Side-chain variants of a minibinder against COP9 signalosome complex subunit 8

The starting design was a helical minibinder of 92 residues that lay with its third helix across COP9 signalosome complex subunit 8, touching both the N-terminal helices and the C-terminal helix of the target. All structures and binding outcomes described here were computed, and none was measured.

Target sequence: MASVEYDTKTVENLELQELESPCGIATPQLYTRLLGVYLLRNDLCNAKFLWKRIPPSIKSSHPELGHMWLVGQKMWQRDFPGIYEVLKRDWPEHLRATMDAIYEITRRRAIKLVSKAYSSINIDTFAALANVTVSEVPDVTKKEGWETDQKSKMVLPKKPDLPPEPCLPNEEHLSILTDYVSYLEN

Starting design: GAVANDMLLSKDDQKALIQGESDNPYVLRIRLILRKMMNAERKLASGKASEEEREEAEERIEKLEKVFKRAYKDLKANRKREKKEKKKKHHH

Computed backbone of the complex, before any changes:
């Protein structure tokens, strides 16, 4: 499950392999690996950009890429039950570890989202977001250090100490891209 | 090829690079290259990088500059083809 590598160095190496490929067209194996890593990292902007870069002929001959991108689309919508539904697909063997890891990290993300967004949440709603039965909810919340109020049927999340969000690329991209375009035009 | 004026980006391409909105794979390839250059330049500017890390970032930037020049040439060729196709469609 967590044996799939998706750290920053792995992403950078895969991206460089795509860029060094003849005419900028990589192999289907590289595209599936890179798309999977973007989904694992919740890097949906780069997942969308990659989807747009993949040649139509490769999309046609390797439909698993479109099936993976459908998972990404559900992630864009924050449709957690929809994500779990599309992940139920019978994936090819070489993708099973990656898609299992995406499932597990999606559950963690749903729980983290609840901790950030709610002081209390209905137990049925939480169960759907975490893809567990209502009877399993107390075990999950206990593991997180949260309270579950059986009388009101509410889950009471505990807010974690949150580091600053590391999502800086858009603002920094604008500054650096503008400078590079100007340099090239001069 | 011609160097100076062939390096001009259209206003649409400049907007797509800045805003990150494009369906053109040539533009998206350049965006990826520029993002990777930005990350390498930030390592150099941070002051926290080791000598080894700085050397790796400098090598990465040199490689990416070569890839960028080729990708930029490809984008310009694509833009010329698109302009040619637009002129054909407006001829009645």
């Amino acid at each position: 499950m967590a044996s799939v590598e998706y750290d920053t160095k792995t992403v950078e190496n895969l991206e460089l392999q795509e860029l060094e490929s003849p005419c900028g067209i990589a192999t289907p194996q590289l595209y599936t690996r890179l798309l999977g890593v973007y989904l694992l990292r919740n890097d949906l902007c780069n997942a969308k950009f990659l989807w747009k870069r993949i040649p139509p002929s490769i999309k046609s001959s390797h439909p698993e890429l479109g099936h993976m991108w459908l998972v990404g689309q559900k992630m864009w919508q924050r449709d957690f039950p929809g994500i779990y539904e599309v992940l139920k697909r019978d994936w090819p063997e070489h993708l099973r570890a990656t898609m299992d890891a995406i499932y597990e990290i999606t559950r963690r993300r749903a729980i983290k989202l609840v901790s950030k967004a709610y002081s209390s949440i209905n137990i049925d709603t939480f169960a759907a977001l975490a893809n567990v039965t209502v009877s399993e909810v107390p075990d999950v919340t206990k593991k997180e250090g949260w309270e579950t109020d059986q009388k009101s049927k509410m889950v009471l999340p505990k807010k974690p100490d949150l580091p600053p969000e590391p999502c800086l690329p858009n603002e920094e991209h604008l500054s650096i891209l503008t400078d590079y375009v100007s340099y090239l035009e001069n | 090829g011609a160097v100076a004026n062939d390096m001009l980006l259209s206003k649409d391409d400049q907007k797509a690079l800045i805003q990150g909105e494009s369906d053109n794979p040539y533009v998206l390839r350049i965006r990826l290259i520029l993002r990777k250059m930005m990350n390498a330049e930030r390592k150099l500017a941070s002051g926290k990088a080791s000598e080894e890390e700085r050397e790796e970032a400098e090598e990465r930037i040199e490689k990416l500059e070569k890839v960028f020049k080729r990708a930029y040439k490809d984008l310009k060729a694509n833009r010329k083809r698109e302009k040619k196709e637009k002129k054909k469609k407006h001829h009645h």

Target residues are marked as such below; all others belong to the binder. On helix 3, Leu28 rested against target Lys52 and Arg53, Leu32 and Ile33 met target Leu19, and Arg35 and Lys36 paired with target Glu15. Leu34, Met37 and Glu41 gathered around target Tyr180. From helix 4, Arg60 and Lys63 formed salt bridges with target Glu12 and Glu20, respectively. Each step applied one or more swaps to the reference, the best design up to that point, and was judged against it.

Step 1, Arg31Met, left predicted affinity essentially unchanged and was not kept. Both side chains lay against target Phe49 from helix 3, suggesting that this contact needed an aliphatic chain more than a charge. Lys36 lost its contact with target Leu16.

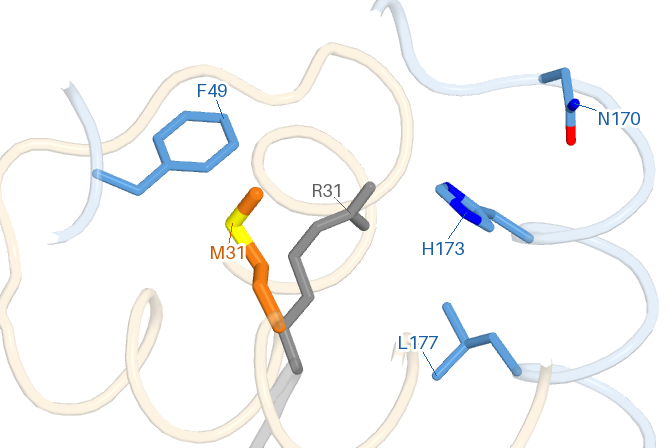
Arg31Met, with the old side chain in gray, the new one in orange, and target residues including Phe49 and Leu177 in blue. Throughout, dashed lines are the polar contacts of just the one model drawn; the text follows the consensus of the predictions, so the two can differ.

In step 2, Ile33Tyr scored far below the reference and was discarded. Isoleucine had sat against target Leu19, whereas tyrosine met target Leu184 instead, and the salt bridge from Lys63 to target Glu20 disappeared. The ring was probably too large for the space beside target Leu19.

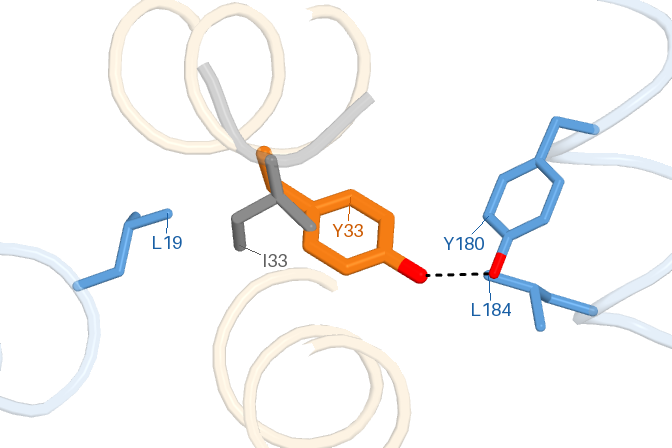
Ile33Tyr with target Leu19, Tyr180 and Leu184.

Step 3 combined Val3Ala + Ile18Gln + Lys63Arg, and the modelled interface improved, making this the new reference. Position 3 in helix 1 had no stable target contact in either form. Position 18 in helix 2 moved from target Leu174 to target Thr178, a plausible partner for a polar amide. Arg63 preserved the lysine's packing against target Leu16 and its salt bridge with target Glu20. The gain could not be assigned to any one swap.

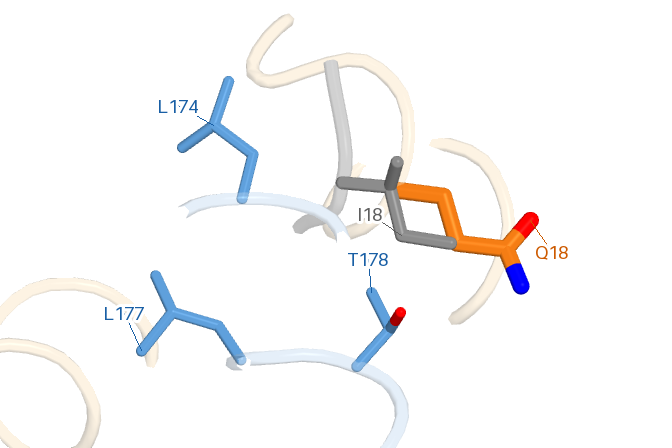
Ile18Gln with target Leu174, Leu177 and Thr178.

With Met37Trp + Arg63Met in step 4, predicted affinity decreased sharply, and the pair was dropped. Met37 had leaned on target Tyr180, but the bulkier tryptophan found no lasting partner. Glu41 also lost its hydrogen bond to that tyrosine, and Met38 its contact with target Leu177. Uncharged Met63 could not form a salt bridge and only grazed target Leu16 and Glu20. Either swap, or both, could have been responsible.

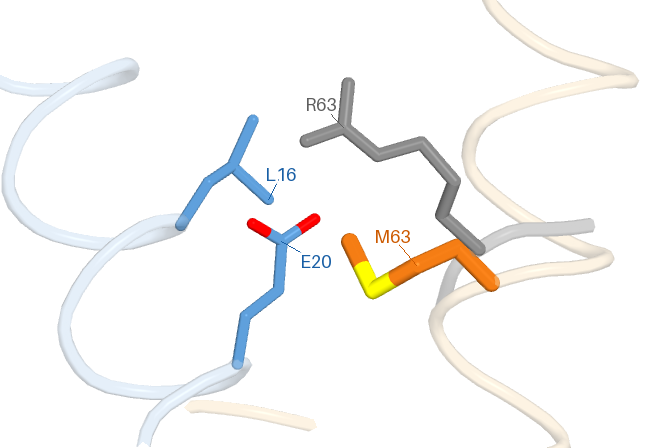
Arg63Met with target Leu16 and Glu20.

The predicted effect of step 5, Gln18Ser + Arg35Phe, was negative, so the reference stood. The short serine gave up target Thr178 and made only marginal contacts. Arg35 had formed a salt bridge with target Glu15 and a hydrogen bond with target Asn46; phenylalanine could supply neither and settled against target Leu174. Lys36 also lost its hydrogen bond to the backbone of target Glu12. The broken polar network was a plausible cause, although the swaps were not separated.

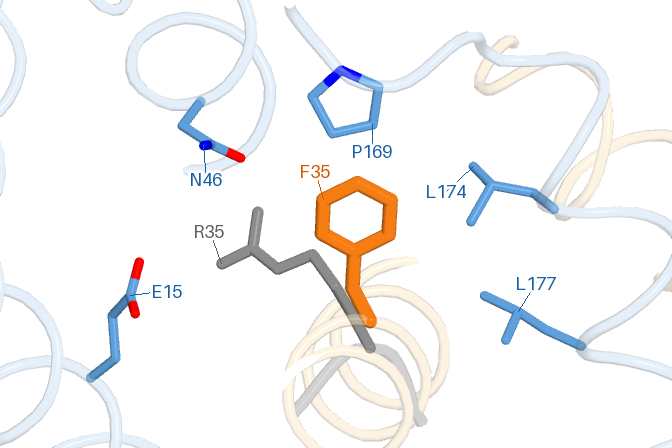
Arg35Phe with target Glu15, Asn46 and Leu174.

Leu17Val, in step 6, scored level with the reference and was not retained. This helix 2 leucine had only brushed target Leu174, Thr178 and Val181, and valine brushed just the threonine. The pose shifted, but there was apparently little packing to lose.

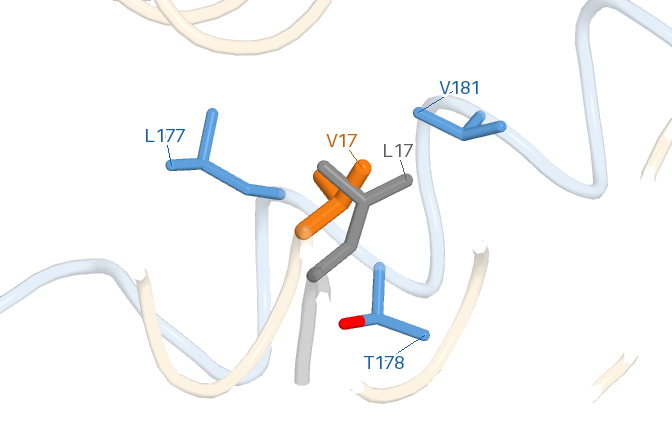
Leu17Val with target Leu177, Thr178 and Val181.

Step 7 introduced Leu28Asp, and the modelled interface deteriorated severely. Leucine had nestled among target Phe49, Lys52 and Arg53, while aspartate scarcely reached the lysine. The binder moved, Arg31 left target Phe49, and Met37 and Glu41 no longer lay against target Tyr180, although Leu64 gained target Leu16. Despite its positive charges, this patch seemed to favor a nonpolar partner for its aromatic ring and long aliphatic stems. Leu28 was kept.

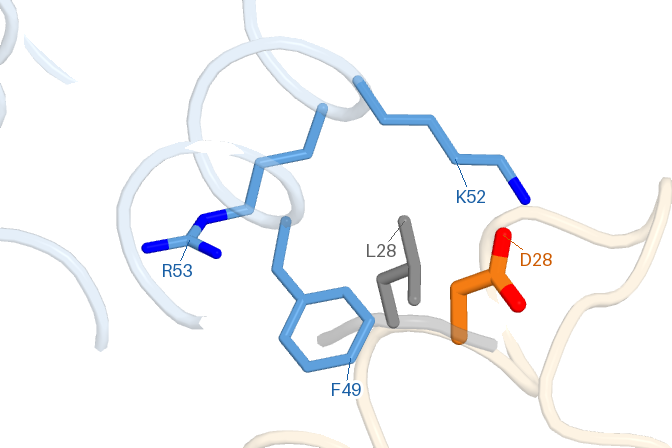
Leu28Asp with target Phe49, Lys52 and Arg53.

In step 8, Leu17Val + Gln18Ile had a neutral predicted effect and was set aside. Val17 stayed peripheral. Ile18 extended the glutamine's contact with target Thr178 to target Leu174 and Leu177, and Gln14 picked up target Val181. The extra packing brought no evident benefit.

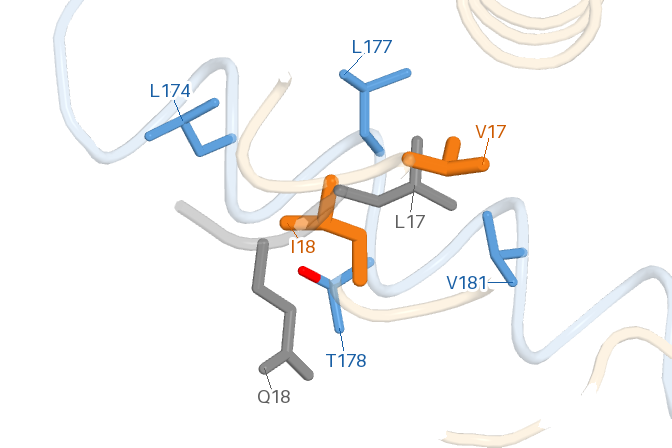
Gln18Ile and Leu17Val with target Leu174, Leu177, Thr178 and Val181.

Predicted affinity held steady with Leu8Arg + Arg42Thr in step 9, and the reference was unchanged. Leu8 in helix 1 had rested on target Glu185, and Arg42 in helix 3 had skimmed target His173 and Ile176. Neither replacement held a target contact, even though arginine could in principle pair with the glutamate. Both original contacts appeared dispensable.

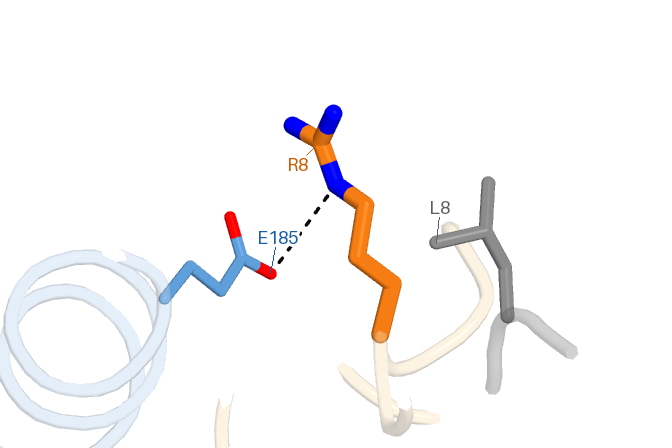
Leu8Arg with target Glu185, the old binder superimposed on the new pose.

Step 10, Asp23Ala + Leu32Tyr + Glu41Tyr, scored far below the reference and was rejected. Ala23 removed a loop salt bridge to target Lys52, and Tyr41 lost both the hydrogen bond and the packing with target Tyr180. Tyr32 kept the leucine's contacts with target Glu15 and Leu19 and added hydrogen bonds to target Glu18 and Arg53. In the shifted pose, Glu56 paired with target Lys9, and Arg35 reached target Phe49 but came near the like charge of target Arg53. Leu28 lost its whole patch. The losses presumably outweighed the new bonds, but no single swap could be blamed.

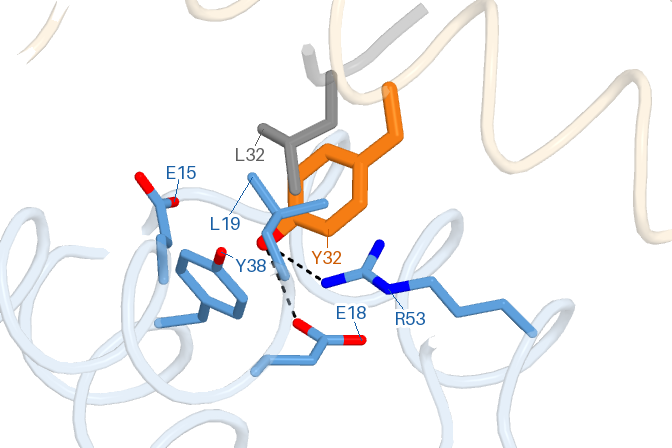
Leu32Tyr with target Glu15, Glu18, Leu19 and Arg53.

For Gly1Ser + Glu41Ser in step 11, the predicted effect was negligible, and neither swap was kept. The N-terminal residue had no stable partner before or after. Ser41 gave up the packing against target Tyr180 but still hydrogen-bonded to it, suggesting that a small polar side chain sufficed.

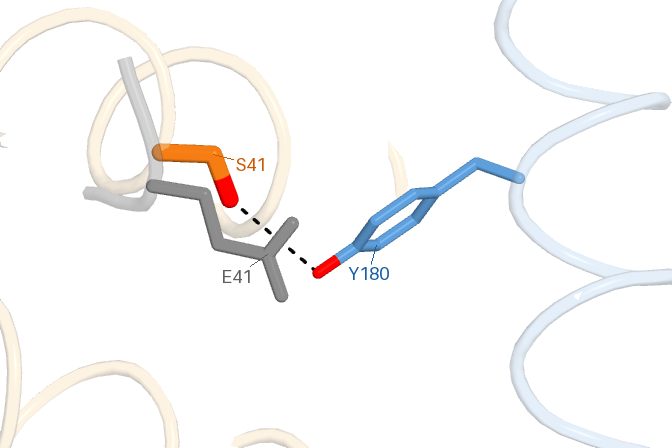
Glu41Ser with target Tyr180.

Step 12 made the single swap Lys36Leu, and predicted affinity increased. The lysine had formed a salt bridge with target Glu15 and a hydrogen bond to the backbone of target Glu12. Leucine gave up both bonds and lay against the two glutamates, presumably along their methylene groups. Around it, Asn39 gained a hydrogen bond to target Glu12, Glu56 a salt bridge with target Lys9, and Arg60 a hydrogen bond to target Asn13. Leucine may have let helices 3 and 4 seat better on this target helix. The variant became the reference.

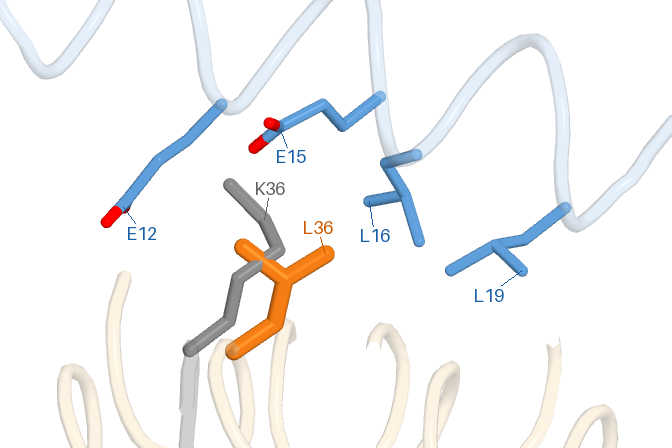
Lys36Leu with target Glu12, Glu15, Leu16 and Leu19.

In step 13, Gln18Ile scored about the same as the reference and was not adopted. A hydrogen bond and packing with target Thr178 were exchanged for a nonpolar contact with target Leu174, and Arg31 lost target Leu177. Since this restored the starting residue at no clear cost, Gln18 appeared inessential, at least in this background.

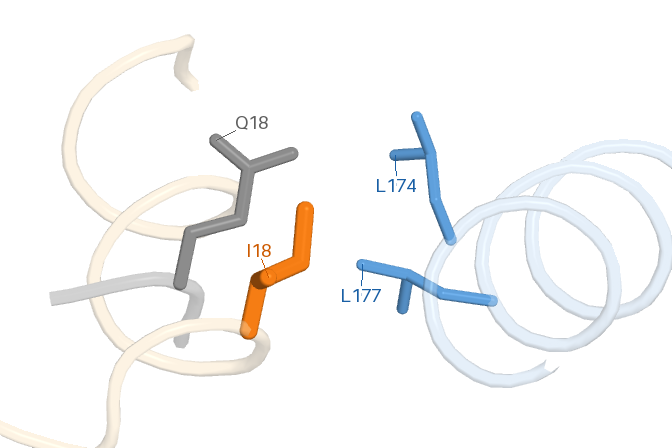
Gln18Ile with target Leu174 and Leu177, the old binder superimposed on the new pose.

Step 14 applied Leu17Val + Gln18Ile to the Leu36 reference, and the modelled interface neither improved nor deteriorated. Val17 lost the leucine's faint contact with target Leu174, while position 18 moved from target Thr178 to target Val181. Gln14 lost a hydrogen bond to target Glu185, Leu28 its contact with target Phe49, and Met37 its contact with target Tyr180. The contacts did not explain why these losses were tolerated. The pair was not kept.

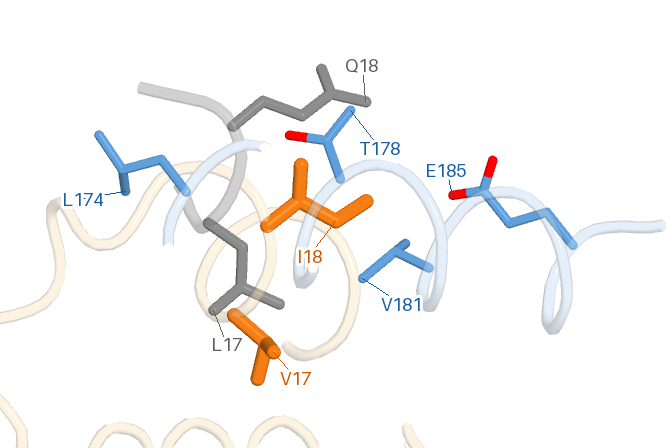
Gln18Ile and Leu17Val with target Leu174, Thr178, Val181 and Glu185.

Arg29Asp + Glu41Lys + Arg42Met, all on helix 3, made little difference to predicted affinity in step 15, and the reference stayed. Position 29 traded packing against target Leu19 for a place near the like-charged target Glu18. Lys41 lay against target Tyr180 as glutamate had, and Met42 lost the arginine's salt bridge with target Glu172. Met38 gained target His173, while Gln14 and Arg31 lost contacts with the target's C-terminal helix. The original charges either mattered little or were changed in ways that offset one another.

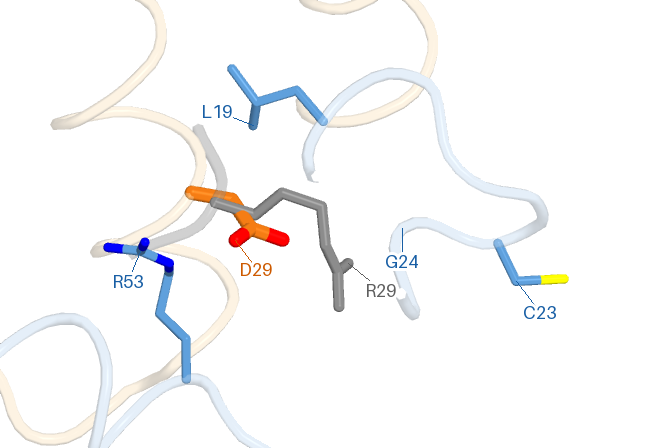
Arg29Asp with target Leu19, Cys23, Gly24 and Arg53.

Step 16 applied Leu17Val alone, with a neutral predicted effect, and leucine was retained. A glancing contact with target Leu174 became an equally slight one with target Leu177. Gln14 lost its hydrogen bond to target Glu185 and Gln18 its packing against target Thr178, again suggesting that helix 2 contributed little.

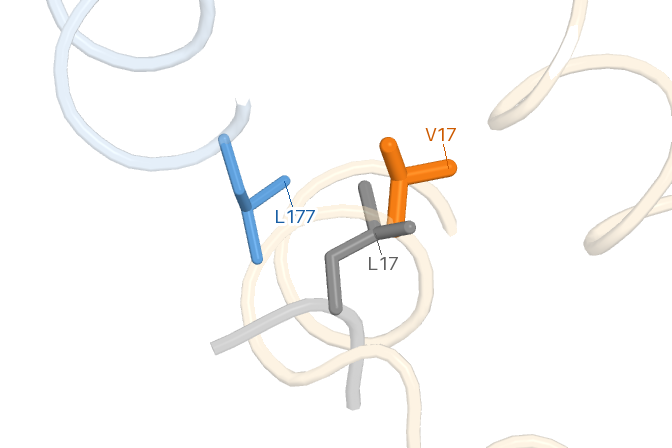
Leu17Val with target Leu177.

In step 17, Leu17Met scored on a par with the reference and was not carried forward. Where leucine had grazed target Leu174, the more flexible methionine made no persistent contact. The pose shifted, and Gln14, Gln18 and Arg31 shed contacts with the target's C-terminal helix without apparent penalty.

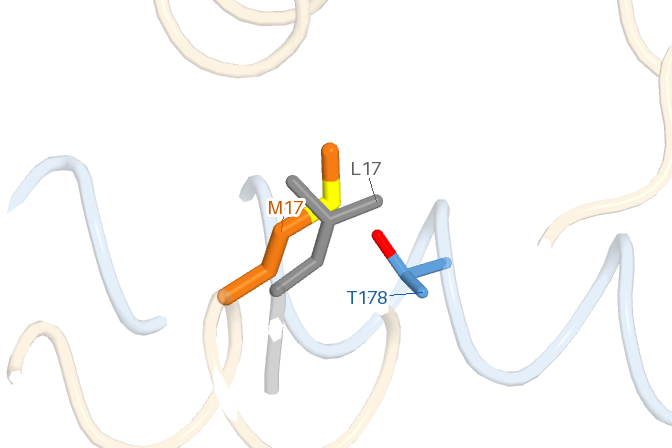
Leu17Met with target Thr178.

The predicted effect of Asp6Leu + Leu17Val in step 18 was positive, and both swaps were kept. Position 6 in helix 1 had no stable target contact before or after, and Val17 lost the light touch on target Leu174. The pose shifted, parting Gln14 from target Glu185, Arg31 from target Leu177 and Leu34 from target Tyr180. Because Leu17Val alone had been neutral on the same reference, the gain pointed to Asp6Leu, by itself or together with Val17. The contacts did not explain it; one possibility was that leucine, which favors helices more than aspartate does, steadied the binder's own fold.

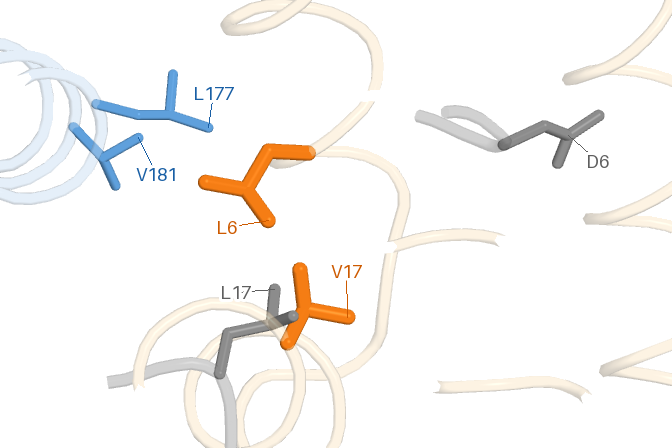
Leu17Val and Asp6Leu with target Leu177 and Val181.

The design from step 18 was the best overall. It carried Val3Ala + Asp6Leu + Leu17Val + Ile18Gln + Lys36Leu + Lys63Arg, scored far above the starting design, and had a confidently predicted interface.

Final design: GAAANLMLLSKDDQKAVQQGESDNPYVLRIRLILRLMMNAERKLASGKASEEEREEAEERIERLEKVFKRAYKDLKANRKREKKEKKKKHHH

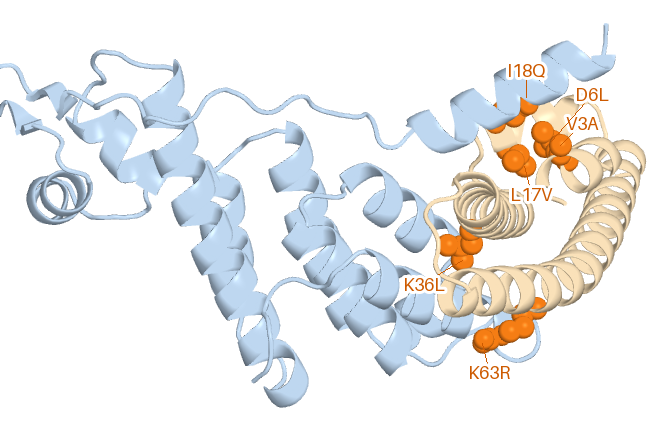
The whole final complex, with the target in pale blue, the binder in pale orange, and side chains that differ from the start as orange spheres.

Taken together, the predictions favored a binder that presented aliphatic side chains from helix 3 to the target's N-terminal helices. Single swaps supported leucine at 28 against target Phe49, Lys52 and Arg53, isoleucine at 33 against target Leu19, and leucine at 36 against target Glu12 and Glu15. Charged target residues thus did not always call for an opposite charge. Leu32, Leu64 and Val67 completed the cover over target Leu16 and Leu19.

Around this core, the favored model placed complementary polar groups: Asp23 with target Lys52, Arg35 with target Glu15 and Asn46, Asn39 and Arg60 with target Glu12, Glu56 with target Lys9, and Arg63 with target Glu20. Positions 8, 17, 18, 29, 31, 41 and 42 each tolerated at least one alternative, and extra packing from helix 2 brought no predicted gain. The predictions disfavored aspartate at 28 and tyrosine at 33. With less certainty, since the evidence came from combined swaps, they also argued against large aromatic residues at 32, 35, 37 and 41, and against removing the charges at 23 and 63.